Q: The target is a bacterial acylphosphatase: MRRWEIDVQGKVQGVLFRASARDVAKKLGLKGYAMNCGDGTVHISVEGPEEQLDQFLQWCHQGPPAAVVTAVDHKISEPVGYQEFFIKR

The starting binder is a nanobody, numbered sequentially along its chain: QVQLQESGGGLVQAGGSLRLSCAASGSNFRILGADWDRQAPGKQRELVATITADGDTDYADSVKGRFTISRDNAKNTVYLQMNSLKPEDTAVYYCNALIGLENGQLEDYWGQGTQVTVSS

Predicted complex (target, then binder):
Amino acid sequence: MRRWEIDVQGKVQGVLFRASARDVAKKLGLKGYAMNCGDGTVHISVEGPEEQLDQFLQWCHQGPPAAVVTAVDHKISEPVGYQEFFIKR
Amino acid sequence: QVQLQESGGGLVQAGGSLRLSCAASGSNFRILGADWDRQAPGKQRELVATITADGDTDYADSVKGRFTISRDNAKNTVYLQMNSLKPEDTAVYYCNALIGLENGQLEDYWGQGTQVTVSS
Repeated sequence: MRRWEIDVQGKVQGVLFRASARDVAKKLGLKGYAMNCGDGTVHISVEGPEEQLDQFLQWCHQGPPAAVVTAVDHKISEPVGYQEFFIKR
Repeated sequence: QVQLQESGGGLVQAGGSLRLSCAASGSNFRILGADWDRQAPGKQRELVATITADGDTDYADSVKGRFTISRDNAKNTVYLQMNSLKPEDTAVYYCNALIGLENGQLEDYWGQGTQVTVSS
């Protein structure tokens, strides 16, 4: 059980990125949130088993069909104990 | 490359049961997680049940205690057991699955839907 802080760059806001991330995370059994940042990026805090986190990171490089992902960075952190995956303002 | 096919829908009297199946076919894939959604005439599609990659399940409040989602990995099939059916359960039921492909890509697939009609 680990928590990853993921930053996604590109054409990633206004393209259903957060909604799509929630759907993927839910099916993978991951918890956390996704939010749009003021600099145009999407930030995702996500925790769960490392295998599912790796799969989620791979999906972040893809993004939903309308997205154009140019970079994905992540950092490992301690779990917080999220109970769901939600969209954060 | 991957296709989902729902089956098991039909007409049933209130209080009855149905079991829906969602069979995935194709080569070199695995189901990572799946949902059952439904859409009644004139209403928005709603999430009914989820099964995760770890096998955890979650349900909409309107079906909790009556519906059970499950899966058989050997058959690449996801099920929805629907008990104590009510007329308000009448809808087209859709299977949606997150599929892991051989190249590591994750793809979201939808079935075509199966009609469930519950008569009073």

A: All structures and binding outcomes here are computed predictions, and none has been measured.

Q: Is the Leu32→Asn + Ala34→Trp + Leu98→Glu mutant a weaker or stronger partner than the starting design, our first incumbent?

A: Much weaker, the predictions say, with no reliable binding pose. In the incumbent, Leu32 of CDR1 rests on target Leu28 and Gln55, while Leu98 of CDR3 covers target Val24, Lys27 and Leu28. Polar replacements probably suit this greasy patch poorly, though a bulky tryptophan at 34, beside target Lys27, could also interfere.

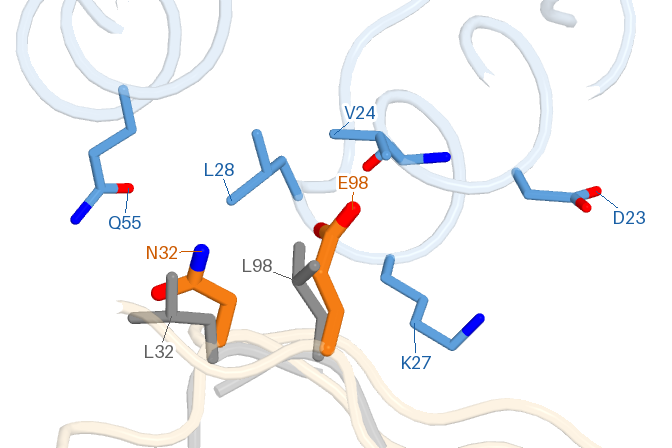
Leu98→Glu and Leu32→Asn, overlaid on the earlier pose near target Val24, Lys27, Leu28 and Gln55, with old side chains gray, new ones orange and target residues blue. These views use one predicted model apiece and draw its polar contacts as dashes; the text follows the consensus of the predictions, so the two can differ.

Q: Would Thr52→Asn + Gly55→Asp + Leu106→Ile tighten or loosen the grip?

A: Loosen it greatly, by prediction. Thr52 in CDR2 lies against target Gly29, and the binder's Gly55 has no steady contact. Leu106 in CDR3 sits on target Gln55 and Trp59 and makes a backbone hydrogen bond to Gln62. The mutant has no dependable pose to reveal which change matters.

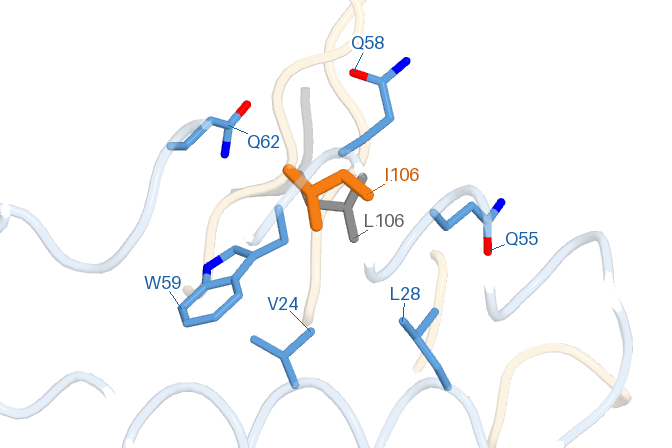
Leu106→Ile near target Gln55, Trp59 and Gln62.

Q: Does Leu98→Ile + Gly104→Val + Asp108→Thr retain, exceed or fall short of the incumbent's binding?

A: It is predicted to fall far short, with its placement uncertain. All these mutations lie in CDR3. Isoleucine branches closer to the backbone and may fit Leu98's patch badly. Valine restricts a flexible glycine beside target Gln58, and threonine cannot keep Asp108's salt bridge to target Lys27. Their effects cannot be separated.

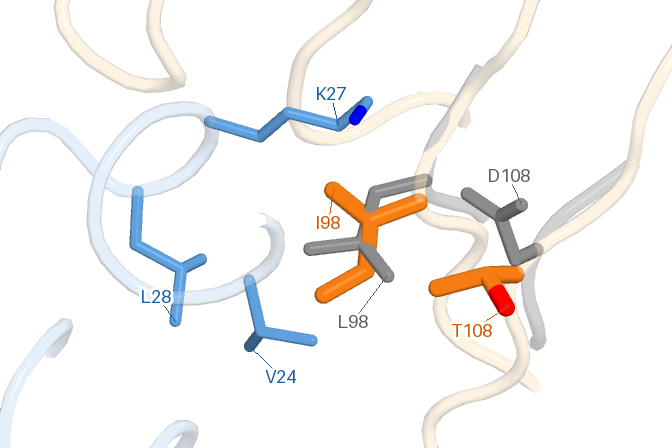
Leu98→Ile and Asp108→Thr near target Val24, Lys27 and Leu28.

Q: Is Gly33→Glu + Ala53→Thr a weaker or stronger partner?

A: Far weaker in the model, which finds no convincing pose. Gly33 in CDR1 grazes target Lys27. Ala53 in CDR2 hydrogen-bonds to that lysine, backbone to backbone, and touches target Leu28. So close an approach may leave little room for larger side chains.

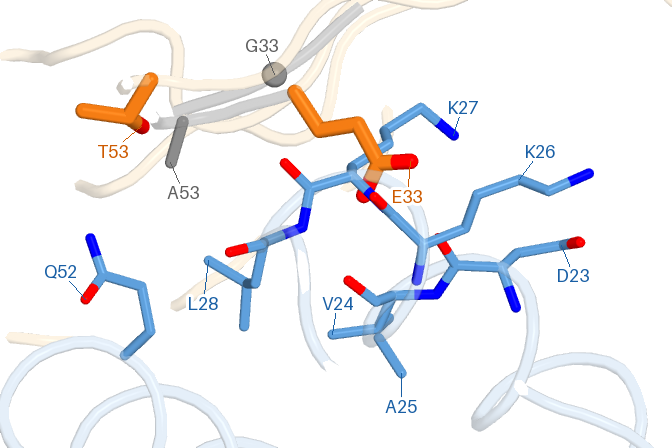
Gly33→Glu and Ala53→Thr, overlaid on the earlier pose near target Lys27, Leu28 and Gln52.

Q: Would Asp35→Tyr + Thr52→Gln + Ala97→Tyr tighten or loosen the hold?

A: The expected hold is much looser, and no clear pose emerges. Asp35 in CDR1 forms a salt bridge with target Lys27, which Ala97 in CDR3 also brushes. Tyrosines remove the charge and may crowd the lysine, while glutamine lengthens the side chain facing target Gly29.

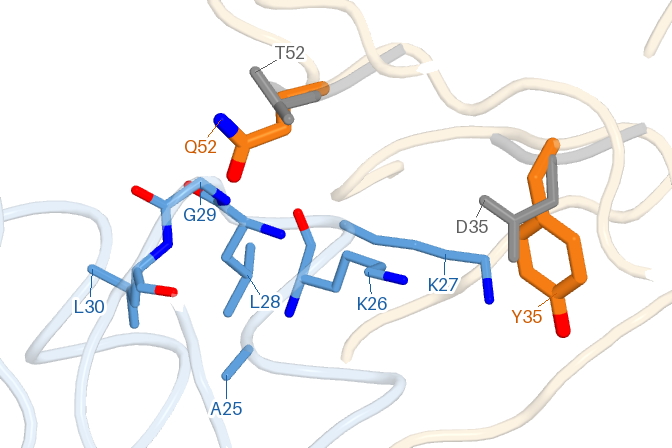
Thr52→Gln and Asp35→Tyr, overlaid on the earlier pose near target Lys27 and Gly29.

Q: Does Ala34→Gly + Gly104→Ser + Leu106→Val match, exceed or fall short of the incumbent?

A: Its computed binding falls short, and the pose is unreliable. The binder's Ala34 and Gly104 only skim the target, whereas Leu106 sits against target Gln55 and Trp59. Valine may be too short there, although adding or removing a glycine could also alter the loops.

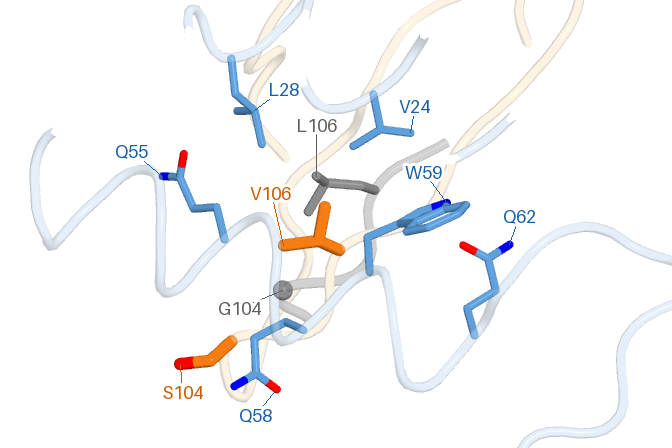
Leu106→Val and Gly104→Ser near target Gln55, Gln58, Trp59 and Gln62.

Q: Is Asp58→Lys + Asp108→Ile a weaker or stronger partner?

A: Much stronger, the predictions indicate, and it becomes the incumbent. Position 108 trades its salt bridge with target Lys27 for packing against target Asp23. Removing an acid near that aspartate may help. Position 58 in CDR2, previously without steady contact, now puts a positive charge near target Lys31. The binder's Asp35 also nears target Asp23, and its Asp54 loses a hydrogen bond to target Gln52. These changes look unfavorable, so the contacts explain the gain only partly.

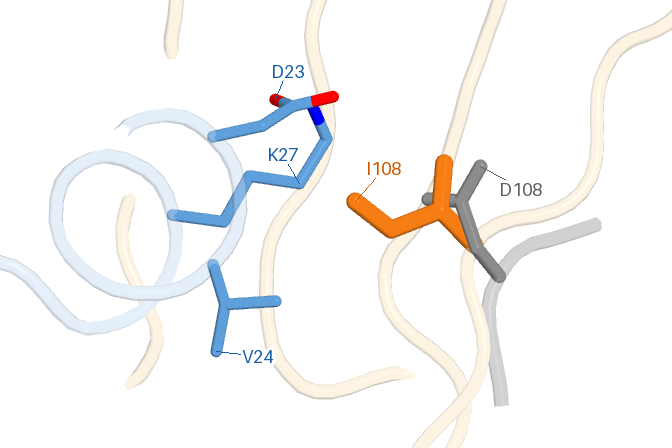
Asp108→Ile near target Asp23, Val24 and Lys27.

Q: Would Thr50→Ile + Ala97→Asp + Leu98→Ile tighten or loosen the grip?

A: Loosen it sharply, as modelled, leaving no trustworthy pose. Thr50 in CDR2 and Ala97 make only glancing contact with target Lys26 and Lys27, respectively. Isoleucine at 98 again accompanies a large loss, suggesting that leucine's shape matters, though a new charge next door could also be responsible.

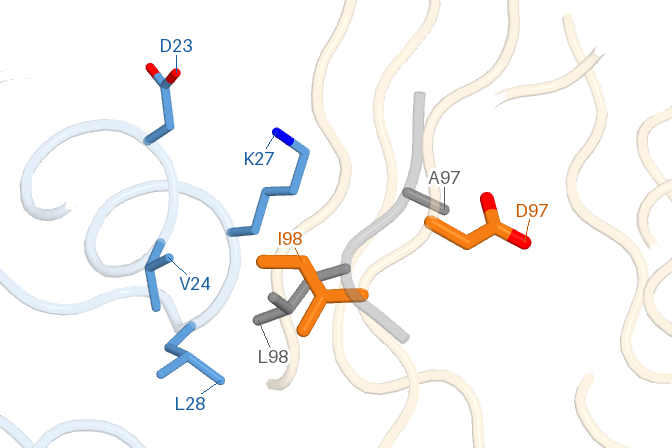
Leu98→Ile and Ala97→Asp near target Val24, Lys27 and Leu28.

Q: Does Ala34→Met + Ala53→Gly retain, exceed or fall short of the incumbent's binding?

A: It falls short, by prediction. Neither new residue touches the target steadily, so Ala53's backbone bond to target Lys27 and its packing on Leu28 disappear. The binder's Thr52 shifts from target Gly29 to Leu28, and its Asp35 now packs against target Lys27. Alanine's methyl group may help seat CDR2.

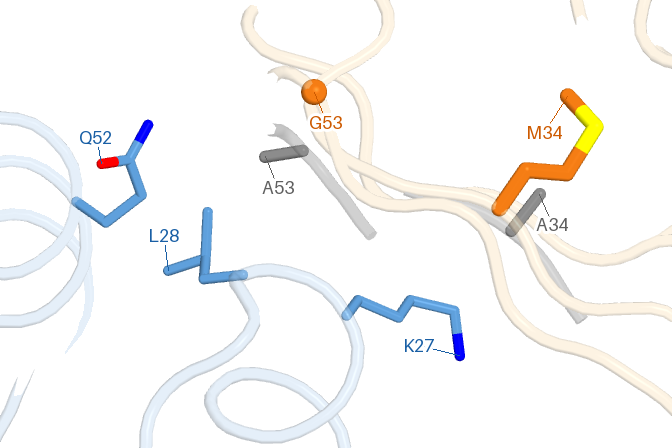
Ala53→Gly and Ala34→Met near target Lys27, Leu28 and Gln52.

Q: Is Thr52→Asn + Asn103→Thr + Leu106→Ile a weaker or stronger partner?

A: Weaker, in the computed comparison. Asn52 reaches target Lys27 as well as Gly29, Ile106 keeps leucine's contacts, and position 103 in CDR3 loses a faint touch on target Gln58. The binder's Arg30 forms a salt bridge with target Glu51, and Asp54 regains its bond to target Gln52. The contacts do not explain the decline.

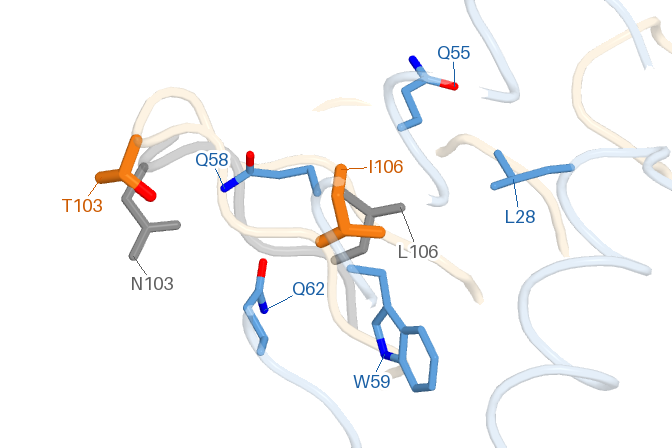
Leu106→Ile and Asn103→Thr near target Gln55, Gln58, Trp59 and Gln62.

Q: Would Gly33→Phe + Thr52→Asp + Asp54→Gln tighten or loosen the hold?

A: A much looser hold is predicted, without a credible pose. Phenylalanine may crowd the space beside target Lys27, and aspartate brings a charge against target Gly29. Asp54 in CDR2 only grazes target Pro49, so it has little contact to lose.

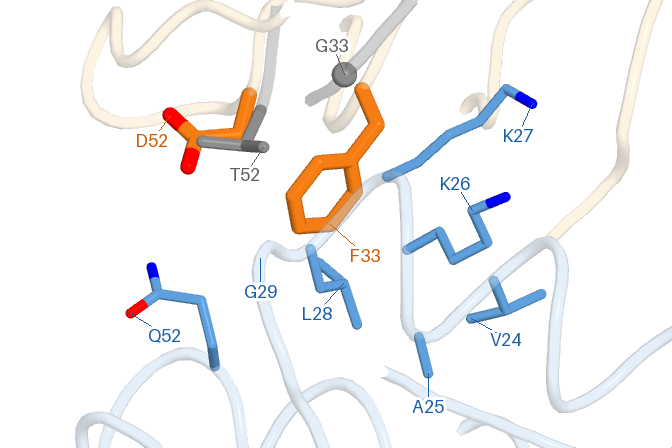
Gly33→Phe and Thr52→Asp, overlaid on the earlier pose near target Lys27, Leu28 and Gly29.

Q: Does Lys58→Glu + Ala97→Gly + Leu106→Asn match, exceed or fall short of the incumbent?

A: It is expected to fall far short, and its pose is unresolved. Glutamate should relieve repulsion from target Lys31, but any benefit is outweighed. Asparagine at 106 offers target Trp59 a polar group in place of hydrocarbon, and glycine at 97 may slacken CDR3.

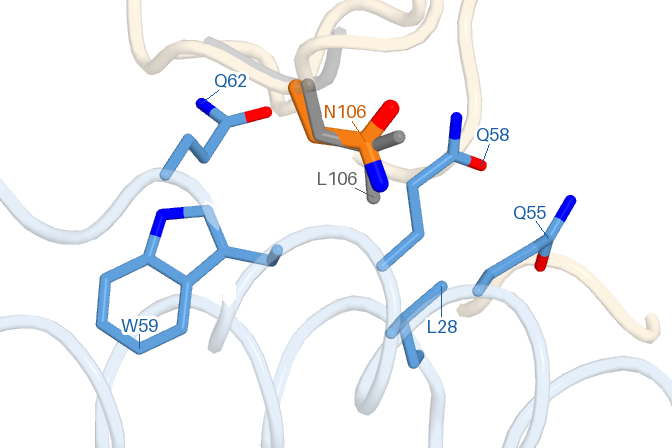
Leu106→Asn, overlaid on the earlier pose near target Gln55, Trp59 and Gln62.

Q: Is Thr52→Asn + Asn103→Thr alone a weaker or stronger partner?

A: Weaker, the model suggests. Again Asn52 meets target Lys27 and Gly29, Thr103 has no steady contact, and Asp54 bonds to target Gln52. This pair therefore lowers predicted binding without Leu106→Ile, though the contacts do not show why.

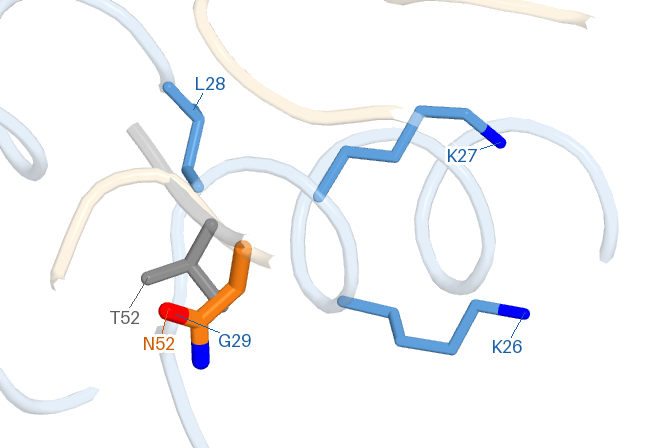
Thr52→Asn near target Lys27, Leu28 and Gly29.

Q: Would Ala34→Ser + Leu106→Gly tighten or loosen the grip?

A: Loosen it considerably, by prediction. Ser34 skims target Lys27 just as alanine does. Gly106, however, hardly reaches target Trp59 and loses both the packing on Gln55 and the backbone bond to Gln62. The binder's Gln105 leaves target Gln62 too. A substantial side chain at 106 probably anchors this stretch of CDR3.

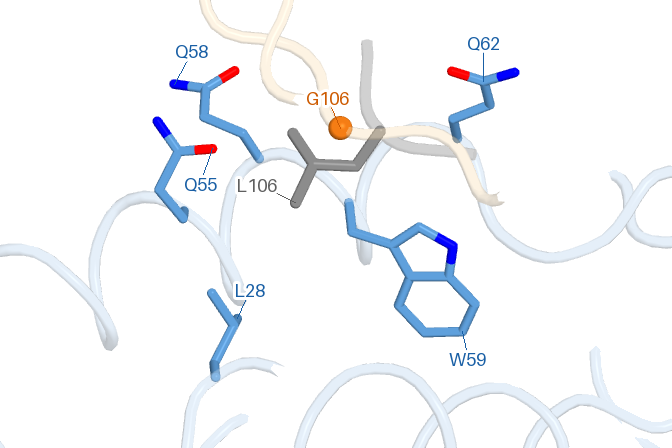
Leu106→Gly near target Gln55, Trp59 and Gln62.

Q: Does Ile51→Phe + Thr52→Ser + Leu98→Gln retain, exceed or fall short of the incumbent's binding?

A: Its modelled binding falls far short, with no settled pose. Glutamine makes position 98 polar against target Val24 and Leu28, a plausible cost. CDR2 also changes, gaining bulk at 51, which scarcely touches target Lys27, and losing a methyl group beside target Gly29.

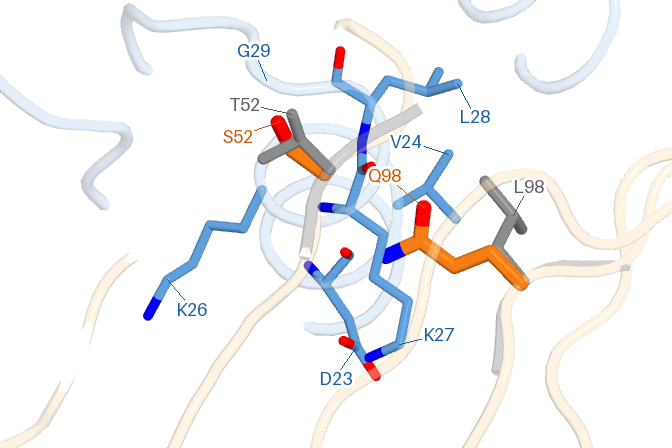
Leu98→Gln and Thr52→Ser, overlaid on the earlier pose near target Val24, Lys27, Leu28 and Gly29.

Q: Is Arg30→Lys + Gly100→Met + Gln105→Arg a weaker or stronger partner?

A: Stronger, according to the predictions, so it takes over as incumbent. In CDR3, Met100 reaches target Gln55 where glycine has no steady contact, and Arg105 keeps glutamine's packing on target Gln62. Position 30 in CDR1 makes no lasting contact in either design. Methionine's added surface is a plausible contributor, but is not tested alone.

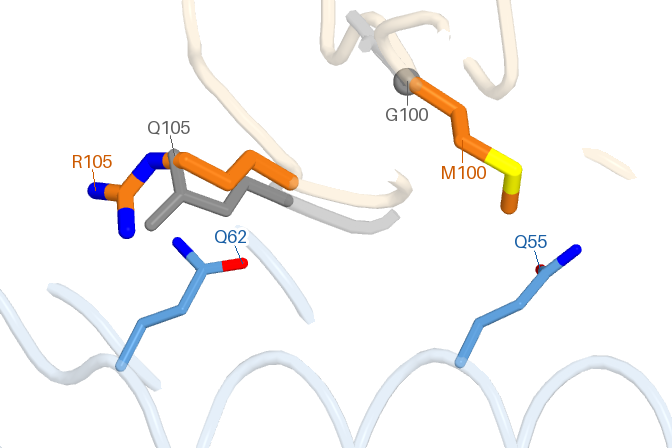
Gln105→Arg and Gly100→Met near target Gln55 and Gln62.

Q: Would Asn28→Ile + Asp54→Thr + Leu106→Ile tighten or loosen the hold?

A: Tighten it, as computed, making this the new incumbent. Thr54 nestles against target Pro49 and Gln52, which aspartate only grazes, perhaps because its methyl group suits the proline ring. Ile106 loses target Trp59 but keeps the packing on Gln55 and Gln58 and the backbone bond to Gln62. Position 28 in CDR1 still has no steady contact. The binder's Lys30 gains a salt bridge with target Glu51, and its Lys58 no longer sits near target Lys31. The credit cannot be divided.

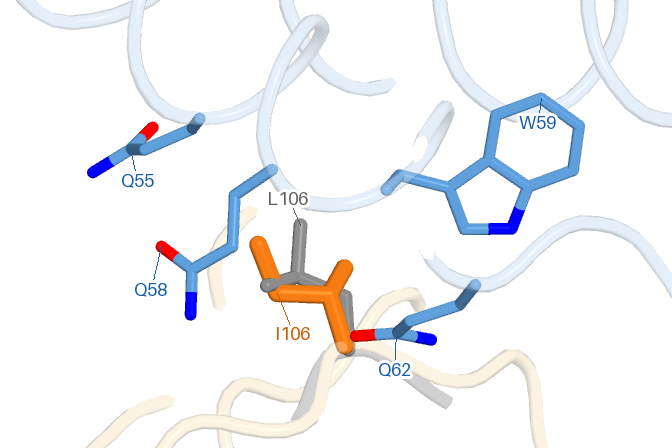
Leu106→Ile near target Gln55, Gln58, Trp59 and Gln62.

Q: Does Leu32→His + Asp35→Gly + Leu98→Lys match, exceed or fall short of the incumbent?

A: It is predicted to fall far short, with no dependable pose. Both binder leucines on target Leu28 give way to polar residues, and Lys98 would put a positive charge beside target Lys27. Gly35 removes a possible repulsion from target Asp23, but also the salt bridge to Lys27.

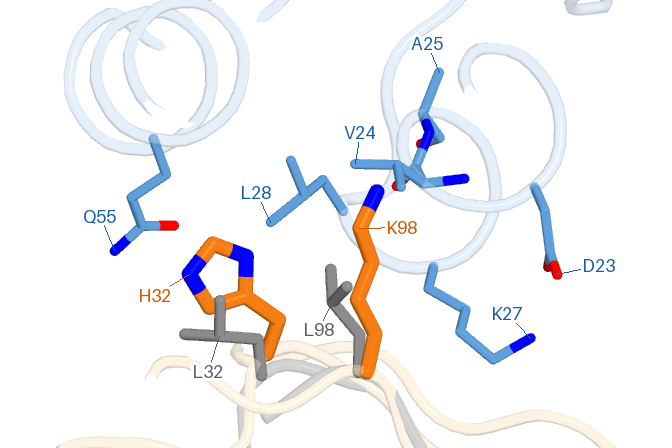
Leu32→His and Leu98→Lys, overlaid on the earlier pose near target Val24, Lys27, Leu28 and Gln55.

Q: Is Gly104→Asp + Ile106→Leu a weaker or stronger partner?

A: Apparently neither: predicted binding is about the same, and the incumbent stays. Asp104 gives up glycine's backbone bond to target Gln58 and only brushes Gln58 and Gln62. Leu106 exchanges packing on target Gln58 for Trp59, and the binder's Asp35 no longer lies near target Asp23. These changes may be minor or may cancel.

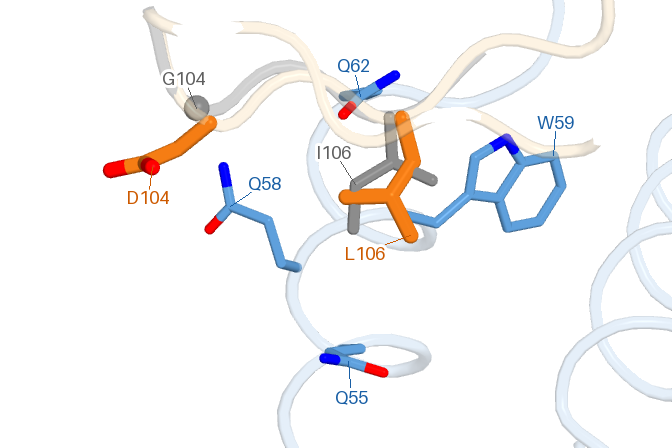
Ile106→Leu and Gly104→Asp near target Gln55, Gln58, Trp59 and Gln62.

Q: Which design comes out best overall?

A: The one carrying Asn28→Ile + Arg30→Lys + Asp54→Thr + Asp58→Lys + Gly100→Met + Gln105→Arg + Leu106→Ile + Asp108→Ile. It is predicted to bind far better than the start, with a confidently modelled interface.

Its sequence is: QVQLQESGGGLVQAGGSLRLSCAASGSIFKILGADWDRQAPGKQRELVATITATGDTKYADSVKGRFTISRDNAKNTVYLQMNSLKPEDTAVYYCNALIMLENGRIEIYWGQGTQVTVSS

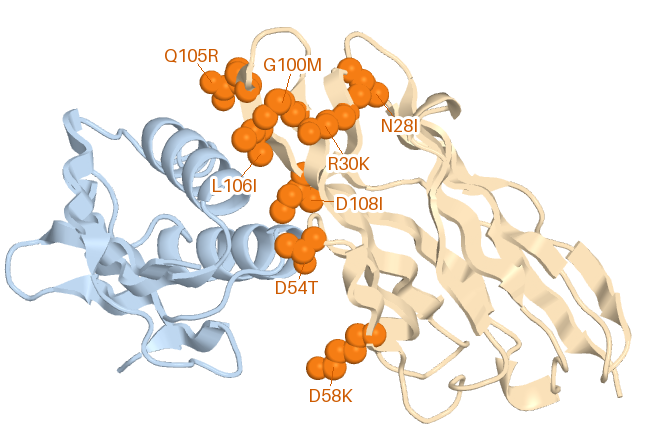
The whole final complex, with the target pale blue, the binder pale orange and side chains that differ from the start as orange spheres.

Q: What does this target want from a binder?

A: The predictions favor nonpolar cover over its helical residues Val24, Lys27 and Leu28, centered on binder Leu98 with Leu32 alongside. Target Lys27 also takes a salt bridge from Asp35, a hydrogen bond from Asn96 and a backbone bond from Ala53. Against the helix bearing target Gln55, Trp59 and Gln62, binder position 106 favors leucine or isoleucine.

Around the edges, the favored binder residues are threonine at 52 against target Gly29, threonine at 54 against Pro49, methionine at 100 against Gln55, isoleucine at 108 against Asp23, and lysine at 30 near Glu51.

The predictions argue against polar residues at binder positions 32 and 98, isoleucine at 98, smaller or polar residues at 106, replacing Thr52 or Ala53, and bulk at 33, 34 or 97 beside target Lys27. Every mutant combines mutations, so each single-position preference remains an inference.